# Fitting an antibody to a DUF5615 domain

A histidine in a loop, flanked by helices bearing acidic side chains, marks this site on a DUF5615 domain-containing protein from Pseudomonadota. The binder is an antibody Fv. All structures and binding effects here are computed, and none has been measured.

Target: MTESSRPAWLLDENFPEPAVAHLRASGWDVLAISDTHAALDDADVLSLALDEHRWLATFDRDFGDLIFHQKLPPPPLTLLLRVTSYGPEEPAQWIEQLFDQGQLHLGCFHIFDGRTVRRRPQVRVLG

Starting design: VH: EVQLVQSGAEVKKPGASVKVSCKASGYTFTSHTMHWVRQAPGQGLEWIGYIKPSNGHATYRRKFQGRVTMTADTSTSTVYMELSSLRSEDTAVYYCARVNLSSPRPSLDYWGQGTLVTVSS VL: DVQVTQSPSSLSASVGDRVTITCRSSQSPMSKYSKRYASWYLHKPGKAPQLLIYETSKLASGVPDRFSGSGSGTDFTLTISSLQPEDFATYYCQQIDLIYLTFGQGTKVEIK

This is the structural model for those sequences.
């Protein structure tokens, strides 16, 4: 990914509608599960993110198990938001802040706790 | 009773655009996504995409991305599908169809009568 | 993109016959991690398609119980237990590929 282009996002169904609207108003290419007609389980969400080359943002820690323990093919990037109390636009602001600060690394699973972000590679780099 | 009434047949030249309307009645317009499906002569059904009328979000099959635009007018309970850069292969009957809310797995329970679009030079 | 193929493409049958139509999708490596479903539609010339079966086996409102659906994975079946005169039509299966709907090519059921 180059610094001159923004990634496309897939936002899980738990993203507040105001956060989705915020990202779209700021010009991000966003697909929100809440706007789809289909009930997608977590494996479907991973498949959609990978197939459409979208970075996944989620509040659901089960994605870590799917990627690391069950070895499902991961999306280009995963961001897990592990914050329990926040304003309705804060998830959008976190995405923008983390992206603008260079904190989001392709191929990694990220955990943001509201202050800091931790990351680990999703697959073996050589495989 | 649920009804979906579409605009009339269209004849277009290659390179033009067509806009087909679908007026819904008999249910809460914003509660269901509206889908568009076409059938070319001698062919099967082909799904184009859908629109969510409550917020205007639309999803299109990749083949149509860039050529199709779906819009909704909640004041008239009408959805529109516009297809641009028309080719002879776009000759088809175009249907609007409402998502079935009896299941979280999408299917289409009510259909419009269809609109024939003919693309010829 | 998932491809959906129906078999047979056409068949001839008499009133009272049992008719079976199959629907198979191509499987991508990603789609094998998700449960799949099918829906079935009846289509007569000059009329709008009619939903018969949704969620693989559930009858749509007003559809007679001679219609039934079954299947799993990439393979699904529509059965008409005793064909009636109004059942001569083209039948389409529809599968779901994530957020996309894909129809089979259709099966024409004709009077013998």
């Amino acid at each position: 990914m180059t610094e001159s282009s923004r990634p496309a996002w897939l936002l899980d169904e738990n993203f507040p509608e105001p956060a989705v609207a915020h990202l779209r108003a700021s010009g991000w290419d966003v697909l929100a599960i809440s706007d789809t007609h289909a009930a997608l389980d977590d494996a479907d969400v991973l498949s959609l993110a990978l197939d459409e080359h979208r970075w996944l943002a989620t509040f659901d820690r089960d994605f870590g198990d799917l990627i690391f323990h069950q070895k499902l093919p991961p999306p280009p990037l995963t961001l897990l938001l592990r914050v329990t109390s926040y304003g309705p636009e804060e998830p959008a602001q976190w995405i923008e802040q983390l992206f603008d600060q260079g904190q989001l690394h392709l191929g990694c699973f990220h955990i943001f706790d509201g202050r800091t972000v931790r990351r680990r590679p999703q697959v073996r780099v050589l495989g | 009773e649920v009804q979906l009434v579409q605009s009339g047949a269209e004849v277009k030249k290659p390179g033009a655009s067509v806009k087909v309307s679908c007026k819904a009645s008999g249910y809460t317009f914003t509660s269901h996504t509206m889908h568009w499906v076409r059938q070319a002569p001698g062919q099967g059904l082909e799904w184009i995409g859908y629109i969510k009328p409550s917020n205007g979000h639309a999803t299109y099959r990749r083949k149509f991305q860039g050529r199709v635009t779906m819009t909704a007018d909640t004041s008239t309970s009408t959805v529109y599908m516009e297809l641009s850069s028309l080719r002879s292969e776009d000759t088809a009957v175009y249907y609007c169809a409402r998502v079935n809310l009896s299941s979280p797995r999408p299917s289409l329970d009510y259909w419009g009568q269809g609109t024939l679009v003919t693309v010829s030079s | 993109d998932v491809q959906v193929t129906q078999s047979p493409s056409s068949l001839s049958a008499s009133v009272g016959d049992r008719v079976t139509i199959t629907c198979r999708s191509s499987q991508s490596p990603m789609s094998k991690y998700s449960k799949r479903y099918a829906s079935w539609y009846l289509h007569k010339p000059g009329k709008a398609p009619q939903l018969l079966i949704y969620e693989t086996s559930k009858l749509a409102s007003g559809v007679p119980d001679r219609f039934s659906g079954s299947g799993s994975g990439t393979d699904f079946t529509l059965t008409i237990s005793s064909l009636q005169p109004e059942d001569f039509a083209t039948y389409y299966c529809q599968q779901i590929d994530l957020i996309y709907l894909t129809f089979g090519q259709g099966t024409k059921v004709e009077i013998k």

Numbering runs sequentially along each chain. Antibody residues are marked VH or VL, and unmarked residues are the target's. Each mutant is compared with the parent, the best design so far.

## 1. VH Pro106 to threonine

What does threonine in place of VH Pro106, in CDR-H3, do to binding?

It is expected to hurt. Proline rests against the target's His37 and Ala38, whereas threonine only grazes them and Thr36. VH Leu101 gains contact with His37, but VH Tyr50 loses its hydrogen bond to the Asp35 backbone.

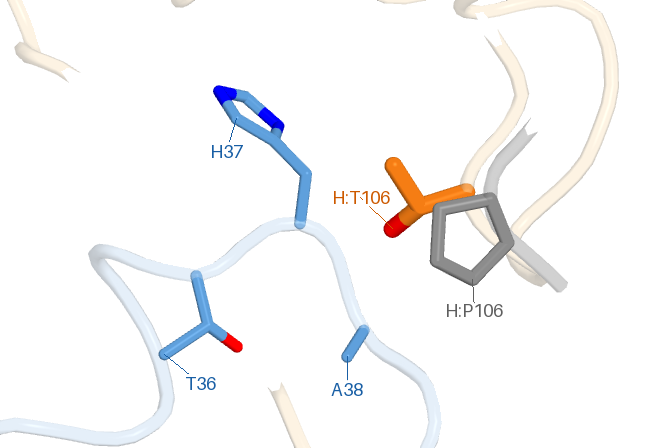
Threonine (new, orange) replaces VH Pro106 (old, gray) beside Thr36, His37 and Ala38 (target, blue). Dashes in these pictures mark polar contacts in a single prediction; only those that persist from model to model count as bonds in the text.

## 2. VH Thr33 to leucine

How does leucine fare in place of VH Thr33, in CDR-H1?

This mutation is expected to help, and the mutant becomes the parent. Threonine touches His37, while leucine also reaches Thr36. Broader nonpolar contact may outweigh the losses: hydrogen bonds from VH Tyr50 and VH Lys52 to the target's backbone, and VL Met30's contact with Leu50.

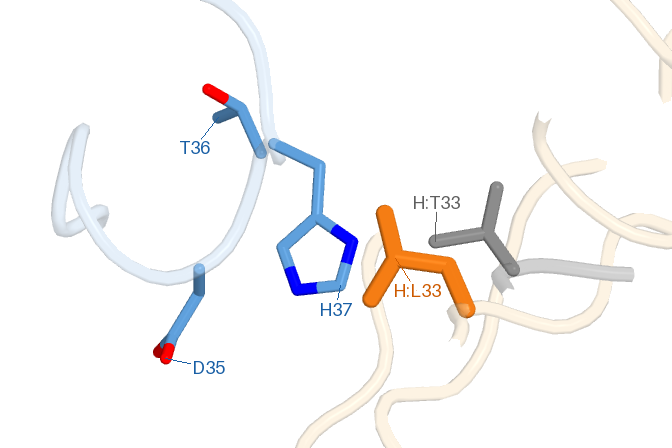
Leucine replaces VH Thr33 near Asp35, Thr36 and His37.

## 3. VL Tyr100 to phenylalanine

What follows from phenylalanine in place of VL Tyr100, in CDR-L3?

Little change is expected, so the parent stays. Either ring lies against Leu48. The hydroxyl's hydrogen bond to Glu52 disappears, as does VH Arg62's salt bridge with Asp51, suggesting that neither contributes much here.

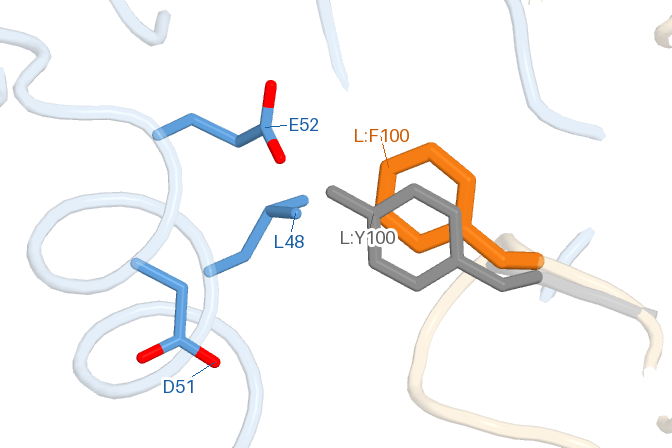
Phenylalanine replaces VL Tyr100 near Leu48, Asp51 and Glu52.

## 4. VH Asn55 to tyrosine

What happens with tyrosine in place of VH Asn55, in CDR-H2?

It is expected to hurt badly. Asparagine hydrogen-bonds to Asp35, and a bulky ring may not fit there. The mutant cannot be placed reliably on the target, so its contacts are unknown.

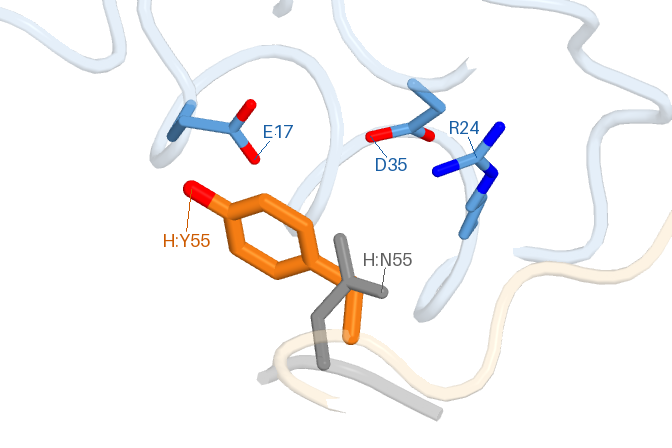
Tyrosine replaces VH Asn55, with the mutant overlaid on the parent's pose near Glu17, Arg24 and Asp35.

## 5. VH Leu101 to glutamate

Does glutamate in place of VH Leu101, in CDR-H3, help or hurt?

It is expected to help, and is carried forward. Leucine lies against His37, which glutamate only brushes. The benefit may be indirect, since hydrogen bonds appear between the VH Ser103 backbone and His37, and between VL Ser34 and Asp41.

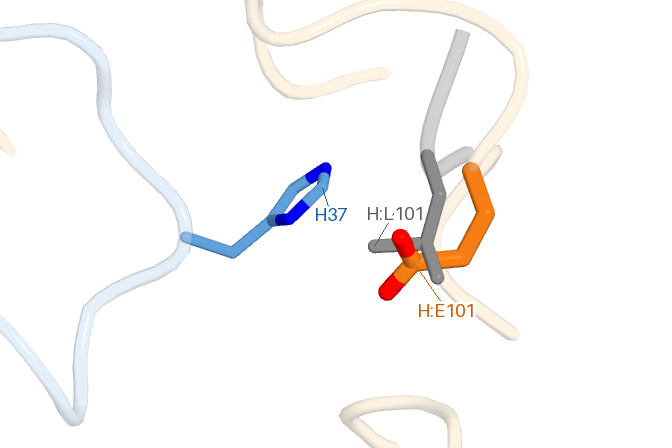
Glutamate replaces VH Leu101 beside His37.

## 6. VH Arg105 to glycine

What is the effect of glycine in place of VH Arg105, in CDR-H3?

The swap is expected to hurt. Arginine hydrogen-bonds to the Ala39 backbone, while glycine makes no lasting contact. His37 also loses its links to VH Val99 and VH Ser103, and Asp51 its salt bridge with VH Arg62. Glycine may loosen the loop.

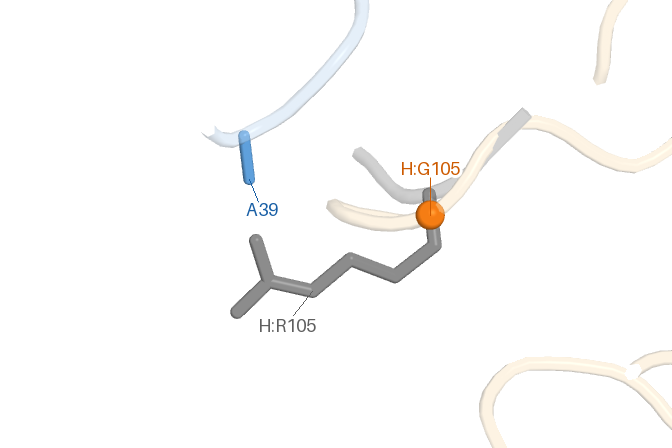
Glycine replaces VH Arg105 near Ala39.

## 7. VH His57 to aspartate

How does binding respond to aspartate in place of VH His57, in CDR-H2?

Aspartate is expected to hurt severely. Histidine sits against Arg24 and Asp35, hydrogen-bonding to the arginine. Aspartate forms a salt bridge with Arg24 but brings its negative charge close to Asp35, and that repulsion probably dominates.

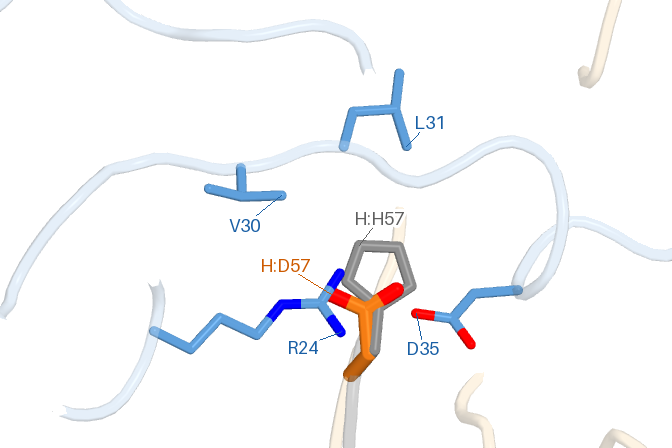
Aspartate replaces VH His57 near Arg24, Val30, Leu31 and Asp35.

## 8. VH Pro106 to alanine

What about alanine in place of VH Pro106?

It is expected to hurt. In this parent, proline only skims His37. Alanine makes fuller contact, but the VH Ser103 backbone loses its hydrogen bond to that histidine. Proline's value may lie in shaping CDR-H3.

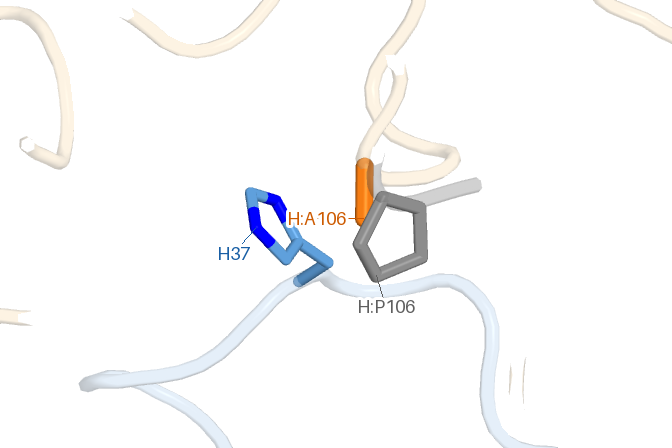
Alanine replaces VH Pro106 beside His37.

## 9. VH His57 to tryptophan

How does tryptophan in place of VH His57 compare?

The larger ring is expected to hurt. It extends contact to Val30 and Leu31, and VH Tyr50 regains its bond to the Asp35 backbone. However, the hydrogen bond to Arg24 goes, along with VL Ser34's to Asp41. Extra surface apparently cannot compensate.

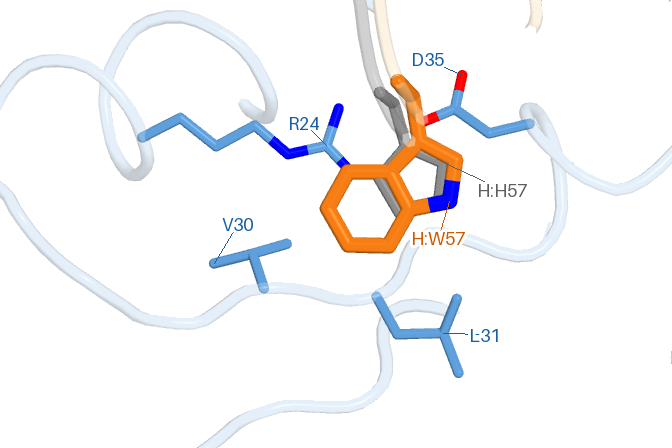
Tryptophan replaces VH His57 near Arg24, Val30, Leu31 and Asp35.

## 10. VH Tyr50 to isoleucine

What comes of isoleucine in place of VH Tyr50, in CDR-H2?

This mutation is expected to hurt. Tyrosine lightly touches Leu31, Asp35 and Thr36, while isoleucine holds no steady contact. VL Ser34 loses its bond to Asp41, although VH Arg62 pairs with Glu52 and VH Pro106 settles against His37. These mixed shifts give no clear explanation.

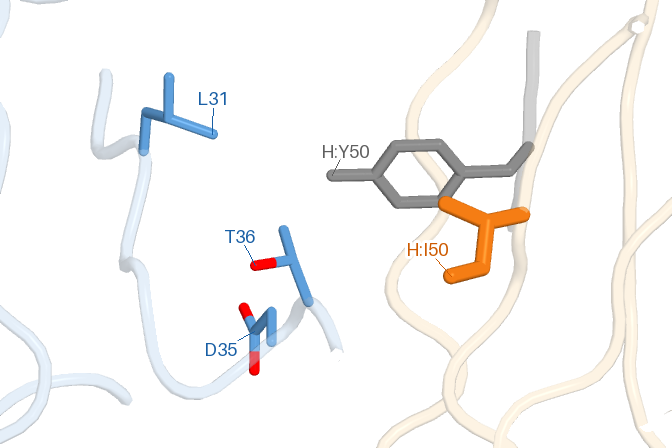
Isoleucine replaces VH Tyr50 near Leu31, Asp35 and Thr36.

## 11. VH Arg105 to lysine

What does lysine in place of VH Arg105 do?

Predicted binding is about the same, and arginine stays. Both hydrogen-bond to the Ala39 backbone. Alongside the glycine mutant, this suggests that either long, positively charged donor can serve.

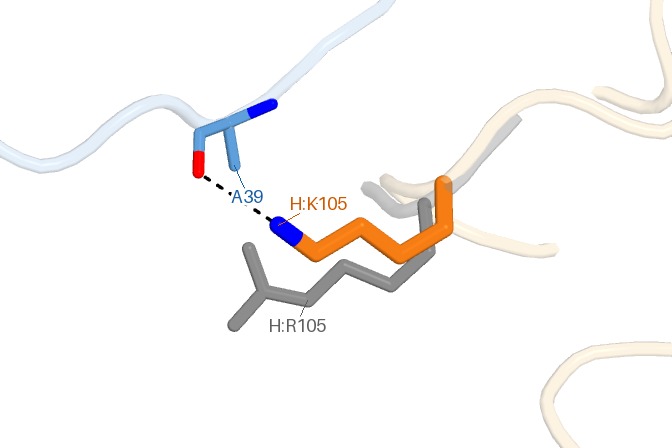
Lysine replaces VH Arg105 beside Ala39.

## 12. VH Pro106 to glutamine

Does glutamine in place of VH Pro106 help or hurt?

It is expected to hurt. Like alanine, it touches His37 more fully than proline does, while the VH Ser103 backbone bond is lost. Threonine, alanine and glutamine all lack proline's constraining ring, which may be their shared weakness.

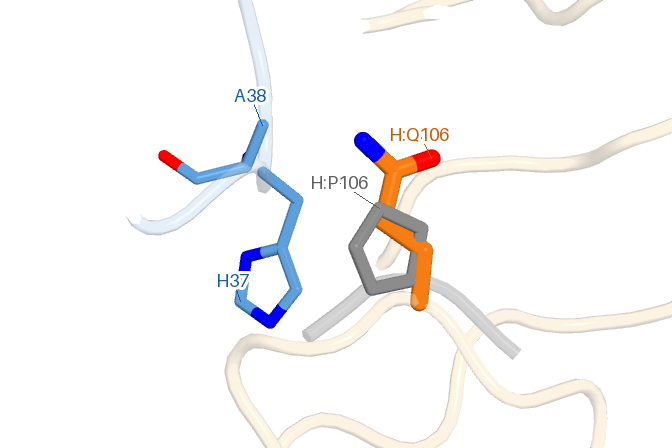
Glutamine replaces VH Pro106 near His37 and Ala38.

## 13. VL Leu98 to arginine

What happens with arginine in place of VL Leu98, in CDR-L3?

Arginine is expected to help, making this mutant the parent. Leucine lies against Asp44, Ser47 and Leu48. Arginine keeps the Asp44 contact, hydrogen-bonds to Ser47's side chain and backbone, and takes over the Asp51 salt bridge from VH Arg62. Its charge plausibly suits this acidic helix.

Elsewhere, VH Glu101 now hydrogen-bonds to His37 as VH Val99 and VH Ser103 let go, and VL Ser34 and VL Lys35 gain contacts with Asp41.

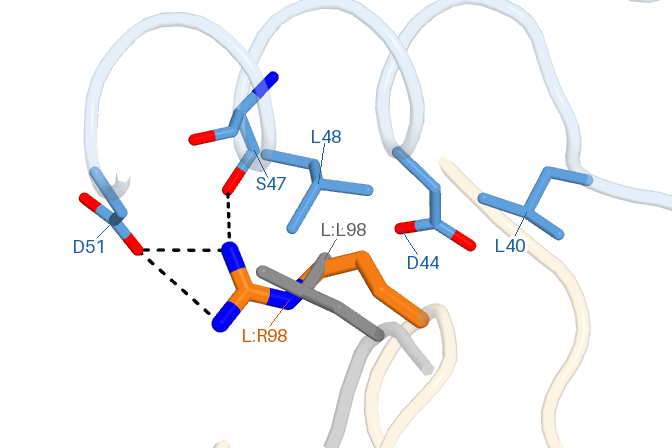
Arginine replaces VL Leu98 near Leu40, Asp44, Ser47, Leu48 and Asp51.

## 14. VH Tyr50 to threonine

How does threonine fare in place of VH Tyr50?

It is expected to make little difference, so tyrosine stays. The ring's contact with Thr36 vanishes, as does VH Glu101's bond to His37. New contacts may compensate: VH Lys52 with the target's Ser34 backbone, and VH Val99 and VH Asn100 with His37. Isoleucine was tried in a different parent, so the two replacements are not directly comparable.

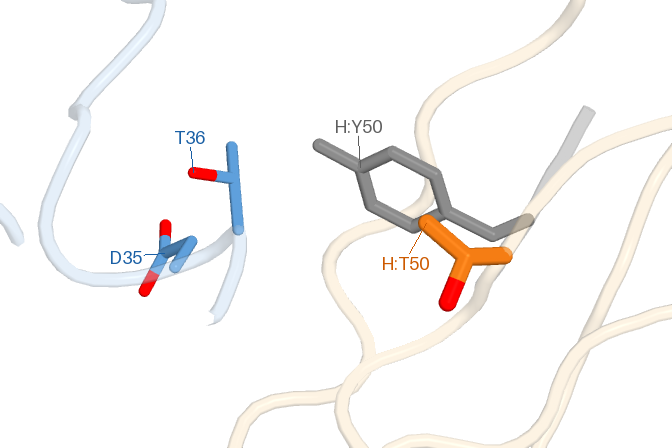
Threonine replaces VH Tyr50 near Asp35 and Thr36.

## What the target wants

The best design is mutant 13, combining VH Leu33, VH Glu101 and VL Arg98. Together they are expected to help greatly relative to the start, and the interface is modelled with confidence.

Final design: VH: EVQLVQSGAEVKKPGASVKVSCKASGYTFTSHLMHWVRQAPGQGLEWIGYIKPSNGHATYRRKFQGRVTMTADTSTSTVYMELSSLRSEDTAVYYCARVNESSPRPSLDYWGQGTLVTVSS VL: DVQVTQSPSSLSASVGDRVTITCRSSQSPMSKYSKRYASWYLHKPGKAPQLLIYETSKLASGVPDRFSGSGSGTDFTLTISSLQPEDFATYYCQQIDRIYLTFGQGTKVEIK

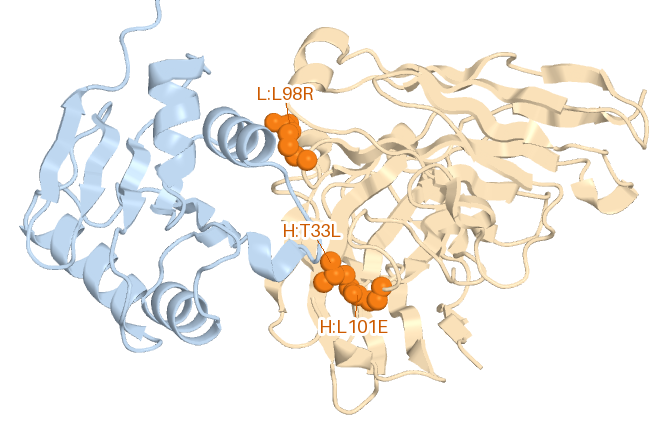
The final complex shows the target in pale blue, the antibody in pale orange and the mutated side chains as orange spheres.

Around Thr36 and His37, the predictions favor nonpolar leucine at VH 33 and hydrogen-bonding glutamate at VH 101. Along the rest of that target loop, they favor proline at VH 106 and arginine or lysine at VH 105. Against the acidic helix, they prefer arginine at VL 98, with either tyrosine or phenylalanine at VL 100 covering Leu48. Near Arg24 and Asp35, they favor modestly sized polar side chains: asparagine at VH 55 and histidine at VH 57.

The predictions argue most strongly against tyrosine at VH 55 and negative charge at VH 57. They also disfavor tryptophan at VH 57, isoleucine at VH 50, glycine at VH 105 and giving up VH Pro106.